# Reading a minibinder's interface with the ROC7 START domain

The target is the START domain of ROC7, a homeobox-leucine zipper protein from rice (Oryza sativa subsp. indica). Its site combines a largely hydrophobic patch of helix and loop with a row of arginines.

Target sequence: ADFDKPLVIELAVAAMEELVRMAQLGEPLWAPALGGEALGEEEYARTFPRGLGPKSPELRSEASRETAVVIMNHVSLVEMLMDVGQWTALFSSIVSRAATLEVLSTGVAGNHNGALQLMSAEFQMPSPLVPTRETQFLRYCKQHPDGTWAVVDVSLDGLRAGAGGGCQPAAARGHRRRPSGCLIQEMPNGYSKVTWVEHVEADDQMVHNLYKPVVNSGMAFGARRWVATLERQCERLAS

Starting minibinder, 69 residues: GKKEQRERLVKRYHELLKRLDKGDSESVDELREIIKRYKALLESDKDIEMYEIMQEQLKHFKRKADADN

This is the structural model for those sequences.
Amino acid sequence: ADFDKPLVIELAVAAMEELVRMAQLGEPLWAPALGGEALGEEEYARTFPRGLGPKSPELRSEASRETAVVIMNHVSLVEMLMDVGQWTALFSSIVSRAATLEVLSTGVAGNHNGALQLMSAEFQMPSPLVPTRETQFLRYCKQHPDGTWAVVDVSLDGLRAGAGGGCQPAAARGHRRRPSGCLIQEMPNGYSKVTWVEHVEADDQMVHNLYKPVVNSGMAFGARRWVATLERQCERLAS
Amino acid sequence: GKKEQRERLVKRYHELLKRLDKGDSESVDELREIIKRYKALLESDKDIEMYEIMQEQLKHFKRKADADN
């Protein structure tokens, strides 16, 4: 691959640590707001002082978190998230196309614990007045000691140190994905409790003015949409 | 069929949004009616998501109209 593997692994591990904390911490990091929870940007900076890099000055921050219990066992859900074909089919209203570009690790003992892959995807809205978002990211899966599974996505622009001569910031392409994804916990009844975090920096300049409020509120590309889609798909599959 | 009906409603919806953005508050009632008709035609996740967007836009313009009173 074109990337320094030890640095890629360090980014993936750091992103997983951030995702888990973003999913589990309450106030003051996440505060009540109309329509759900809002990320406290100052508290975020205190909690993650060196994080995965400073905010791009040309981009707007979009952060959201949503939790639900879904009718799907945790093993099946992890499998669907880590298989690009199944992920795209499950979330086809959001993911218009995707590919696994490179598999850096397939995981331990024939499961996805420790699986790491480089992916590309295009995310969409049903309205053509909202531009699609094309992104490249690492997807990393881990089972934590308490049994919780997590799948994190993070863009590669944090790898500029040590790269030979030319990695362009994702900000020049109009968006950057900070650690985003979900925690998956098995419930006593065999269903899964899913906590989803979306944290992105995005440019809204090409978004039609009538849709800027929808995009900027997080309704278009935020965690609630991922969870709502997952809930509907799980209910359909269980029928 | 339903797909053609949904497409016509989406076109009208965008026309109404443009009028509402220009301050034509009388379009709020027609927007509400368009959304109701669209709800009866939902089939895919994309249809459901479009409906949810329409409802959020209705809330936005209702708040704007109420504030202008």

None of these binders has been made or tested, so all structures and binding effects are predictions. Each variant builds on the best design so far, and its swaps carry forward only where stated.

## Around the target's Leu210

The binder's Lys18, in helix 1, grazes the target's Leu210, while Phe61, in helix 3, has no lasting contact. What does Lys18Glu + Phe61Tyr do? The pair is predicted to boost binding slightly, and both swaps carry forward. Glu18 rests against Leu210 and Tyr61 brushes it, so fuller coverage of that leucine may help, though neither swap can be credited alone.

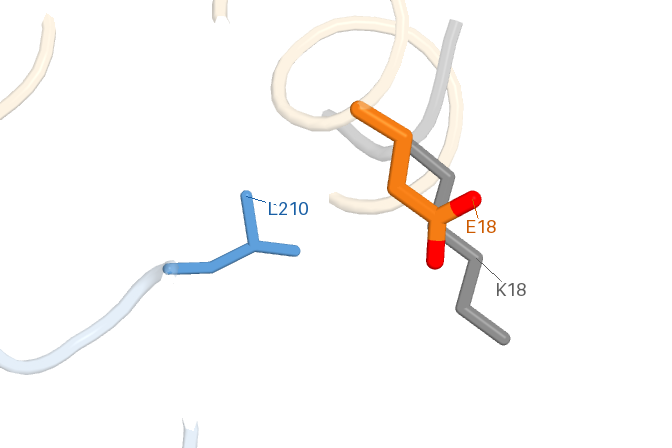
Lys18Glu beside the target's Leu210, with the old side chain gray, the new one orange and target residues blue. Each close-up shows one of several predicted models, with close polar atoms joined by dashes; only those that persist from model to model count as bonds in the text.

What about Leu17Val + His60Met, where the binder's Leu17 leans on the target's Leu210 and His60 on its Pro213? Predicted binding hardly moves. Val17 still reaches Leu210, while Met60 leaves Pro213, suggesting some tolerance at these positions.

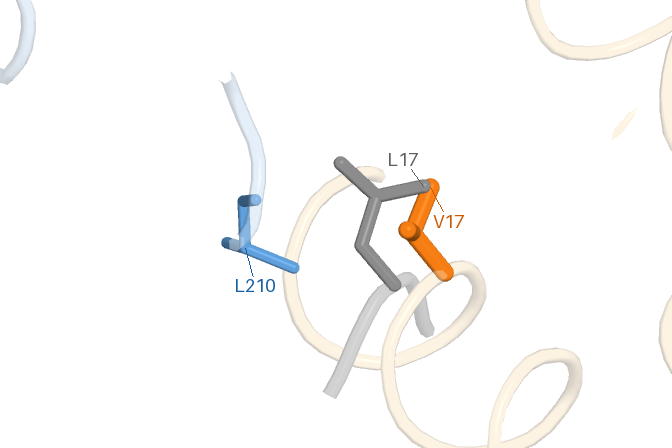
Leu17Val beside the target's Leu210.

## Along the binder's third helix

The binder's Glu49 forms salt bridges with the target's Arg225 and Arg232 and hydrogen bonds with Ser93 and Thr229. Its Gln57 bonds to the backbone of the target's Leu210 and touches Val214. How does Glu49Leu + Gln57Phe fare? It is predicted to diminish binding greatly. Leu49 still meets Arg225 and Phe57 meets Val214, but hydrocarbon side chains cannot make those polar bonds, which probably explains the loss.

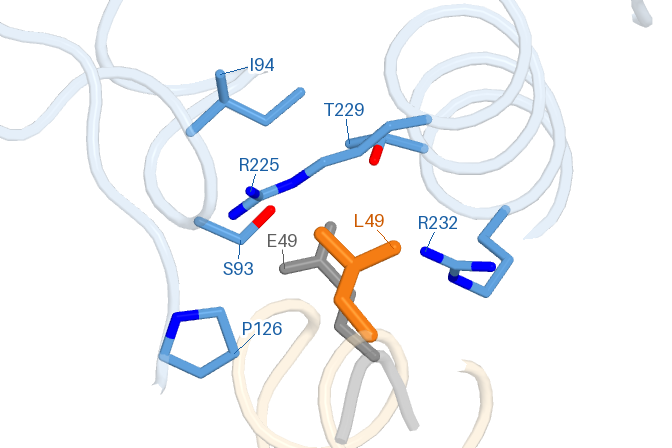
Glu49Leu among the target's Ser93, Arg225, Thr229 and Arg232.

Does Gly1Met + Arg63Lys matter, given that the binder's Gly1 has no regular partner and Arg63 lies against the target's Leu34? Binding is expected to stay about level. Neither new residue holds a contact, so the Leu34 contact seems to contribute little.

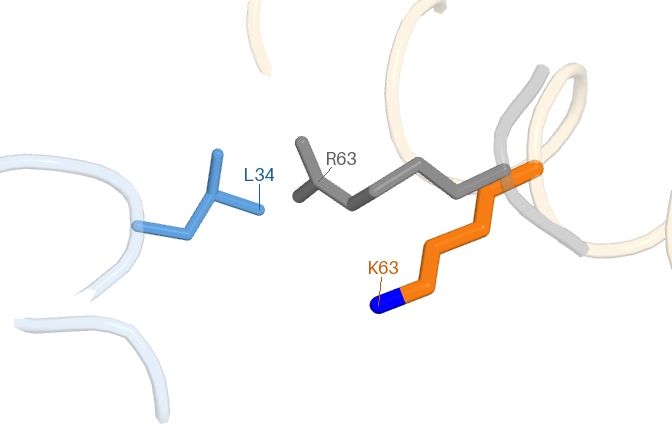
Arg63Lys near the target's Leu34.

The binder's Ile48 lies against the target's Arg232, and Met50 against its Pro126. What follows from Ile48Gln + Met50Leu? This variant is predicted to diminish binding sharply, and it cannot be placed reliably on the target. Added polarity at 48 or branching at 50 could be responsible, but there are no dependable contacts to settle it.

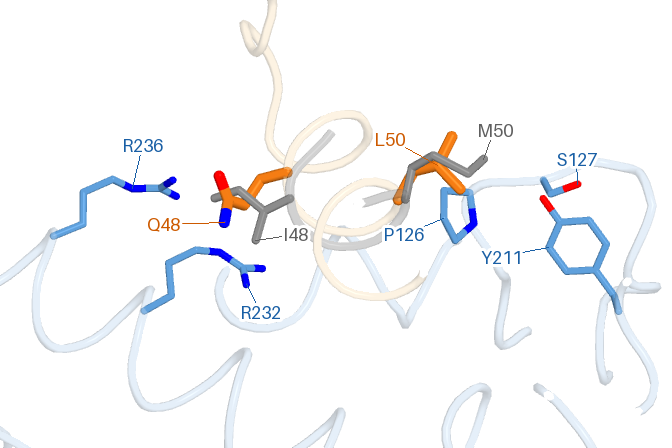
Ile48Gln + Met50Leu with the target's Pro126, Ser127 and Arg232.

What happens with Asp45Trp, at a binder aspartate that pairs with the target's Arg232 and Arg236? The swap is predicted to diminish binding by a wide margin. No trustworthy bound arrangement emerges, plausibly because a bulky neutral ring cannot replace a small acid beside two positive charges.

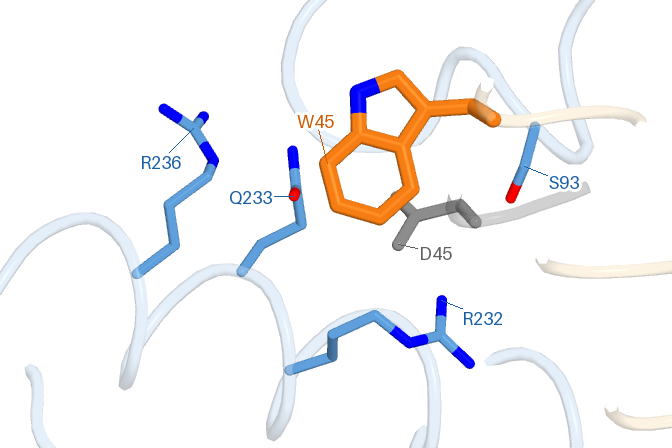
Asp45Trp near the target's Arg232, Gln233 and Arg236.

The binder's Arg32, in helix 2, does not engage the target, while Arg63 touches the target's Leu34. Where does Arg32Asn + Arg63Lys lead? Modelled binding is essentially unchanged. Asn32 remains unengaged and Lys63 only skims Leu34, again suggesting a minor contact.

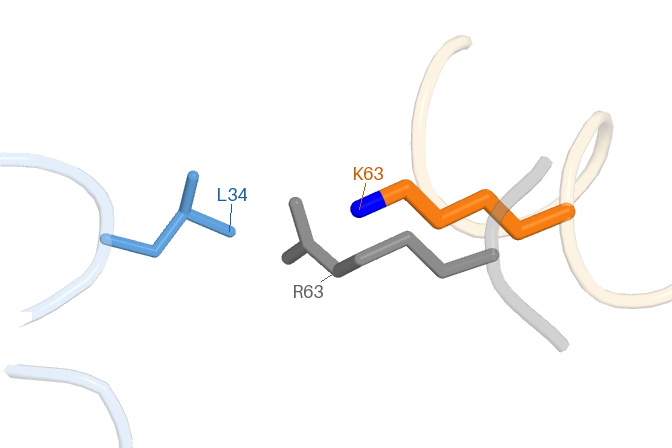
Arg63Lys beside the target's Leu34.

How does the target respond to Glu49Lys alone, replacing the binder acid that bridges its Arg225 and Arg232? Reversing the charge is predicted to diminish binding. Lys49 touches the target's Pro126, Met219 and Arg225 and bonds to the Met219 backbone, but the salt bridges are gone. Together with the earlier leucine variant, this suggests that position 49 needs negative charge more than it needs bulk.

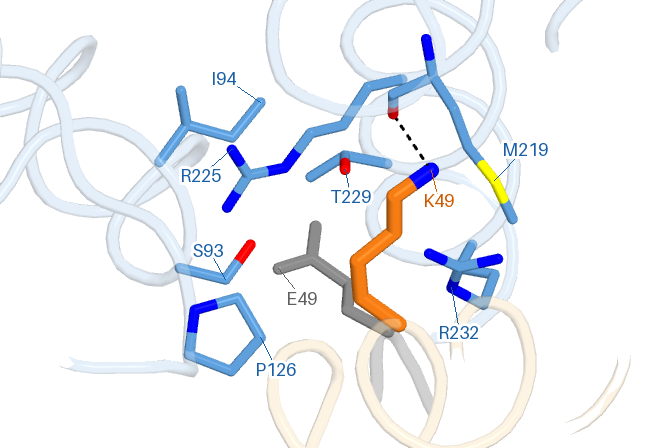
Glu49Lys among the target's Pro126, Met219, Arg225 and Arg232.

## Beside the target's Tyr211

The binder's His14, in helix 1, sits against the target's Leu129 and Tyr211 and hydrogen-bonds to the latter. What does His14Thr bring? It is predicted to boost binding greatly and joins the best design so far. Thr14 itself merely brushes Leu210. Elsewhere, the binder's Lys46 meets the target's Ser93, Gln57 shifts from Val214 to Tyr211, and Tyr61 bonds to the Asn209 backbone. A smaller residue may let helix 3 settle differently, though the contacts do not clearly explain so large a gain.

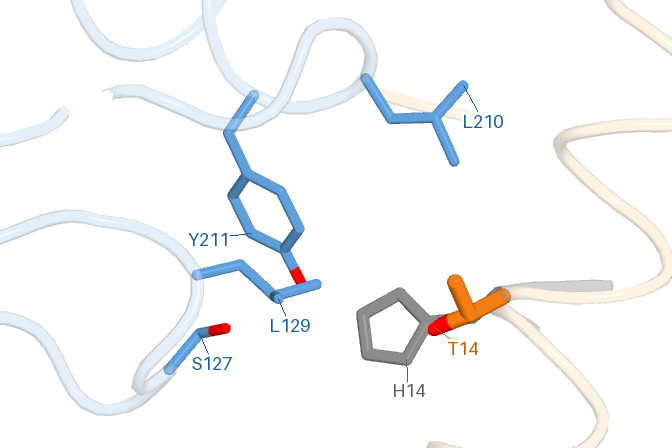
His14Thr with the target's Leu129, Leu210 and Tyr211.

## From the arginines to the target's Asn209

The binder's Glu52 lightly touches the target's Met219 and Arg232. Its Tyr61 now bonds to the target backbone at Asn209 and Leu210 and covers Leu210 and Pro213. What comes of Glu52Lys + Tyr61Leu? Together they are predicted to diminish binding. Lys52 brings positive charge near Arg232, and Leu61 loses the backbone bonds, only grazing Leu210. Either change could account for the decline.

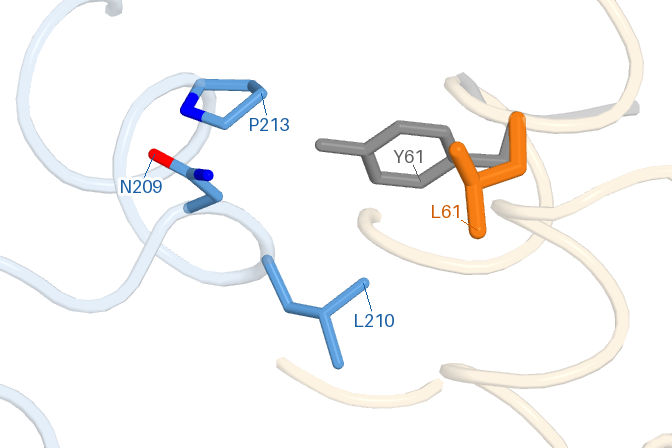
Tyr61Leu beside the target's Asn209, Leu210 and Pro213.

And Glu49Met + Met50Asp + Glu52Ile + Ile53Val? In the binder, Glu49 holds the target's arginines, Met50 touches Pro126, Glu52 skims Met219 and Arg232, and Ile53 nestles among Met125, Pro126, Tyr211 and Val214. The set is predicted to diminish binding severely, leaving the binder's placement uncertain. Removing a paired charge while altering hydrophobic contacts is a likely cause, but no swap can be singled out.

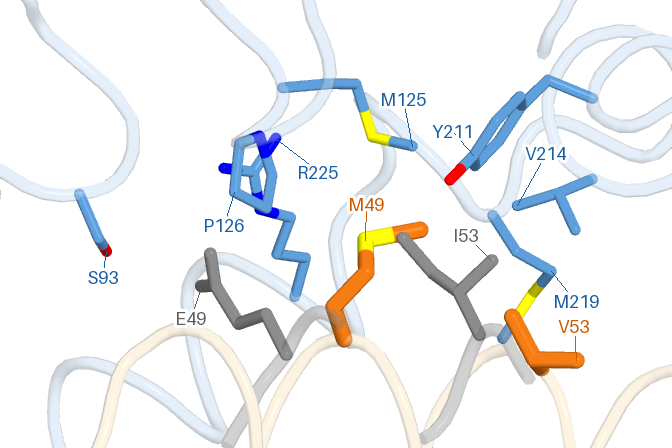
Glu49Met + Ile53Val among the target's Met125, Pro126, Tyr211, Val214 and Arg225.

What would Leu16Ala + Ile48Asp + Glu52Asp + Tyr61Phe do? The binder's Leu16 has no stable target partner, Ile48 and, more lightly, Glu52 meet the target's Arg232, and Tyr61 bonds to the target backbone. These swaps are predicted to diminish binding steeply. Asp48 loses contact, Asp52 just reaches Met219, and Phe61 keeps Leu210 but lacks the hydroxyl for bonding. The binder's Asp45 also loses its salt bridges, so the damage may lie at both ends of helix 3.

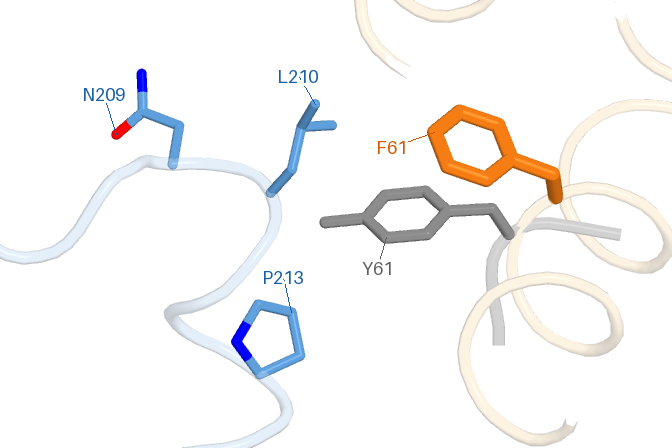
Tyr61Phe beside the target's Asn209, Leu210 and Pro213.

## The periphery and the hydrophobic patch

Does Tyr13Phe + Ser25Ala + Val28Ile + Leu31Met make a difference, when none of these binder residues consistently touches the target in the best design so far? Computed binding stays much the same. The replacements also remain out of contact, which probably explains the tolerance.

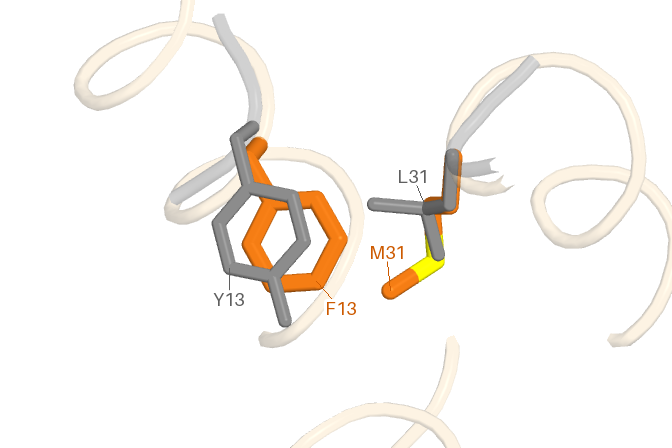
Tyr13Phe + Leu31Met, with no target residue near enough to draw.

The binder's Thr14 brushes the target's Leu210, whereas Leu31, Ala40 and Gln55 lack persistent contacts. How does Thr14His + Leu31Met + Ala40Glu + Gln55Lys compare? Little change in binding is predicted. His14 regains its bond to the target's Tyr211, and the binder's Gln57 recovers Val214. The contacts do not explain why undoing His14Thr costs so little here.

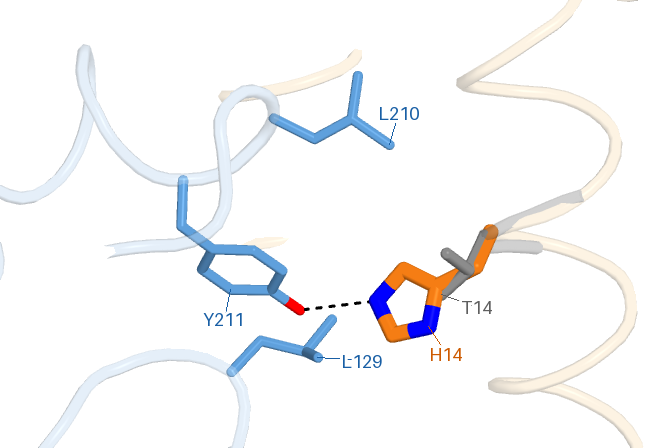
Thr14His with the target's Leu129, Leu210 and Tyr211.

What of Thr14His + Asp21Asn + Ser27Val + Glu56Phe? The binder's Thr14 grazes the target's Leu210, Asp21 rests on that leucine, Ser27 has no partner, and Glu56 lies against Met219. The combination is predicted to boost binding and is kept. His14 again meets Leu129 and Tyr211, Asn21 stays on Leu210, and Val27 remains free. Phe56 spreads across the target's Pro213, Val214, Ser217 and Met219. An aromatic ring suits that mostly nonpolar surface, a plausible reason for the gain, although no variant isolates it.

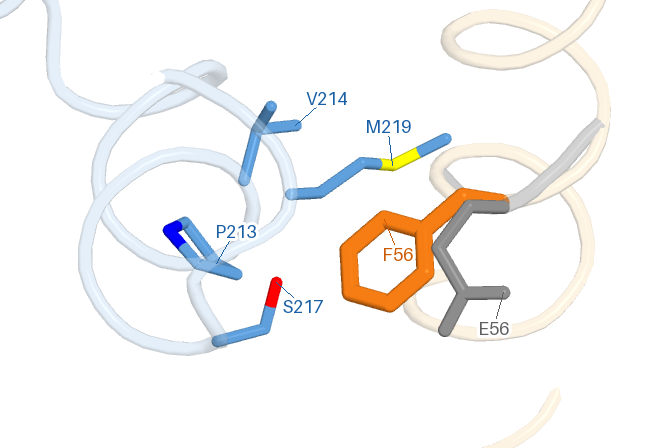
Glu56Phe against the target's Pro213, Val214, Ser217 and Met219.

## The whole interface

That variant is the best overall and is predicted to bind far better than the start. It carries Lys18Glu + Asp21Asn + Ser27Val + Glu56Phe + Phe61Tyr, with histidine back at position 14.

Final sequence: GKKEQRERLVKRYHELLERLNKGDSEVVDELREIIKRYKALLESDKDIEMYEIMQFQLKHYKRKADADN

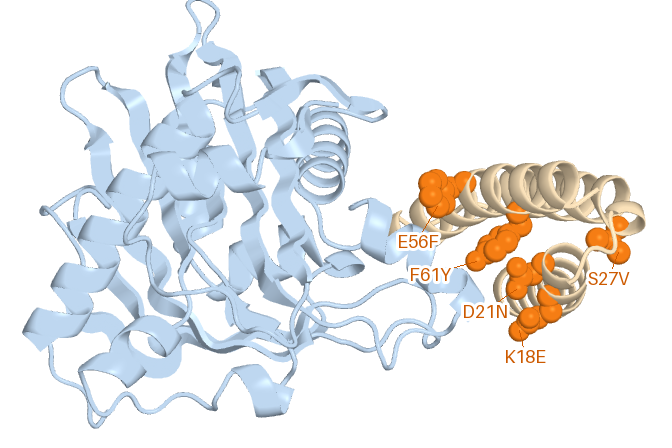
The final complex, with the target pale blue, the binder pale orange and side chains that differ from the start as orange spheres.

The predictions favor a binder whose third helix carries most of the interface, with acids at 45 and 49 facing the target's arginines. They also favor hydrophobic Ile48, Met50, Ile53 and Phe56, plus Gln57 and Tyr61 to hydrogen-bond with the target backbone, though this evidence comes from combined swaps. Helix 1 covers the target's Leu210 through positions 17, 18 and 21, and position 14 can take threonine or histidine depending on the accompanying swaps. The changes to avoid are removing either key acid, introducing polar residues at 48 or 50, placing positive charge beside the arginines, and giving up the hydrogen bonds at 57 and 61.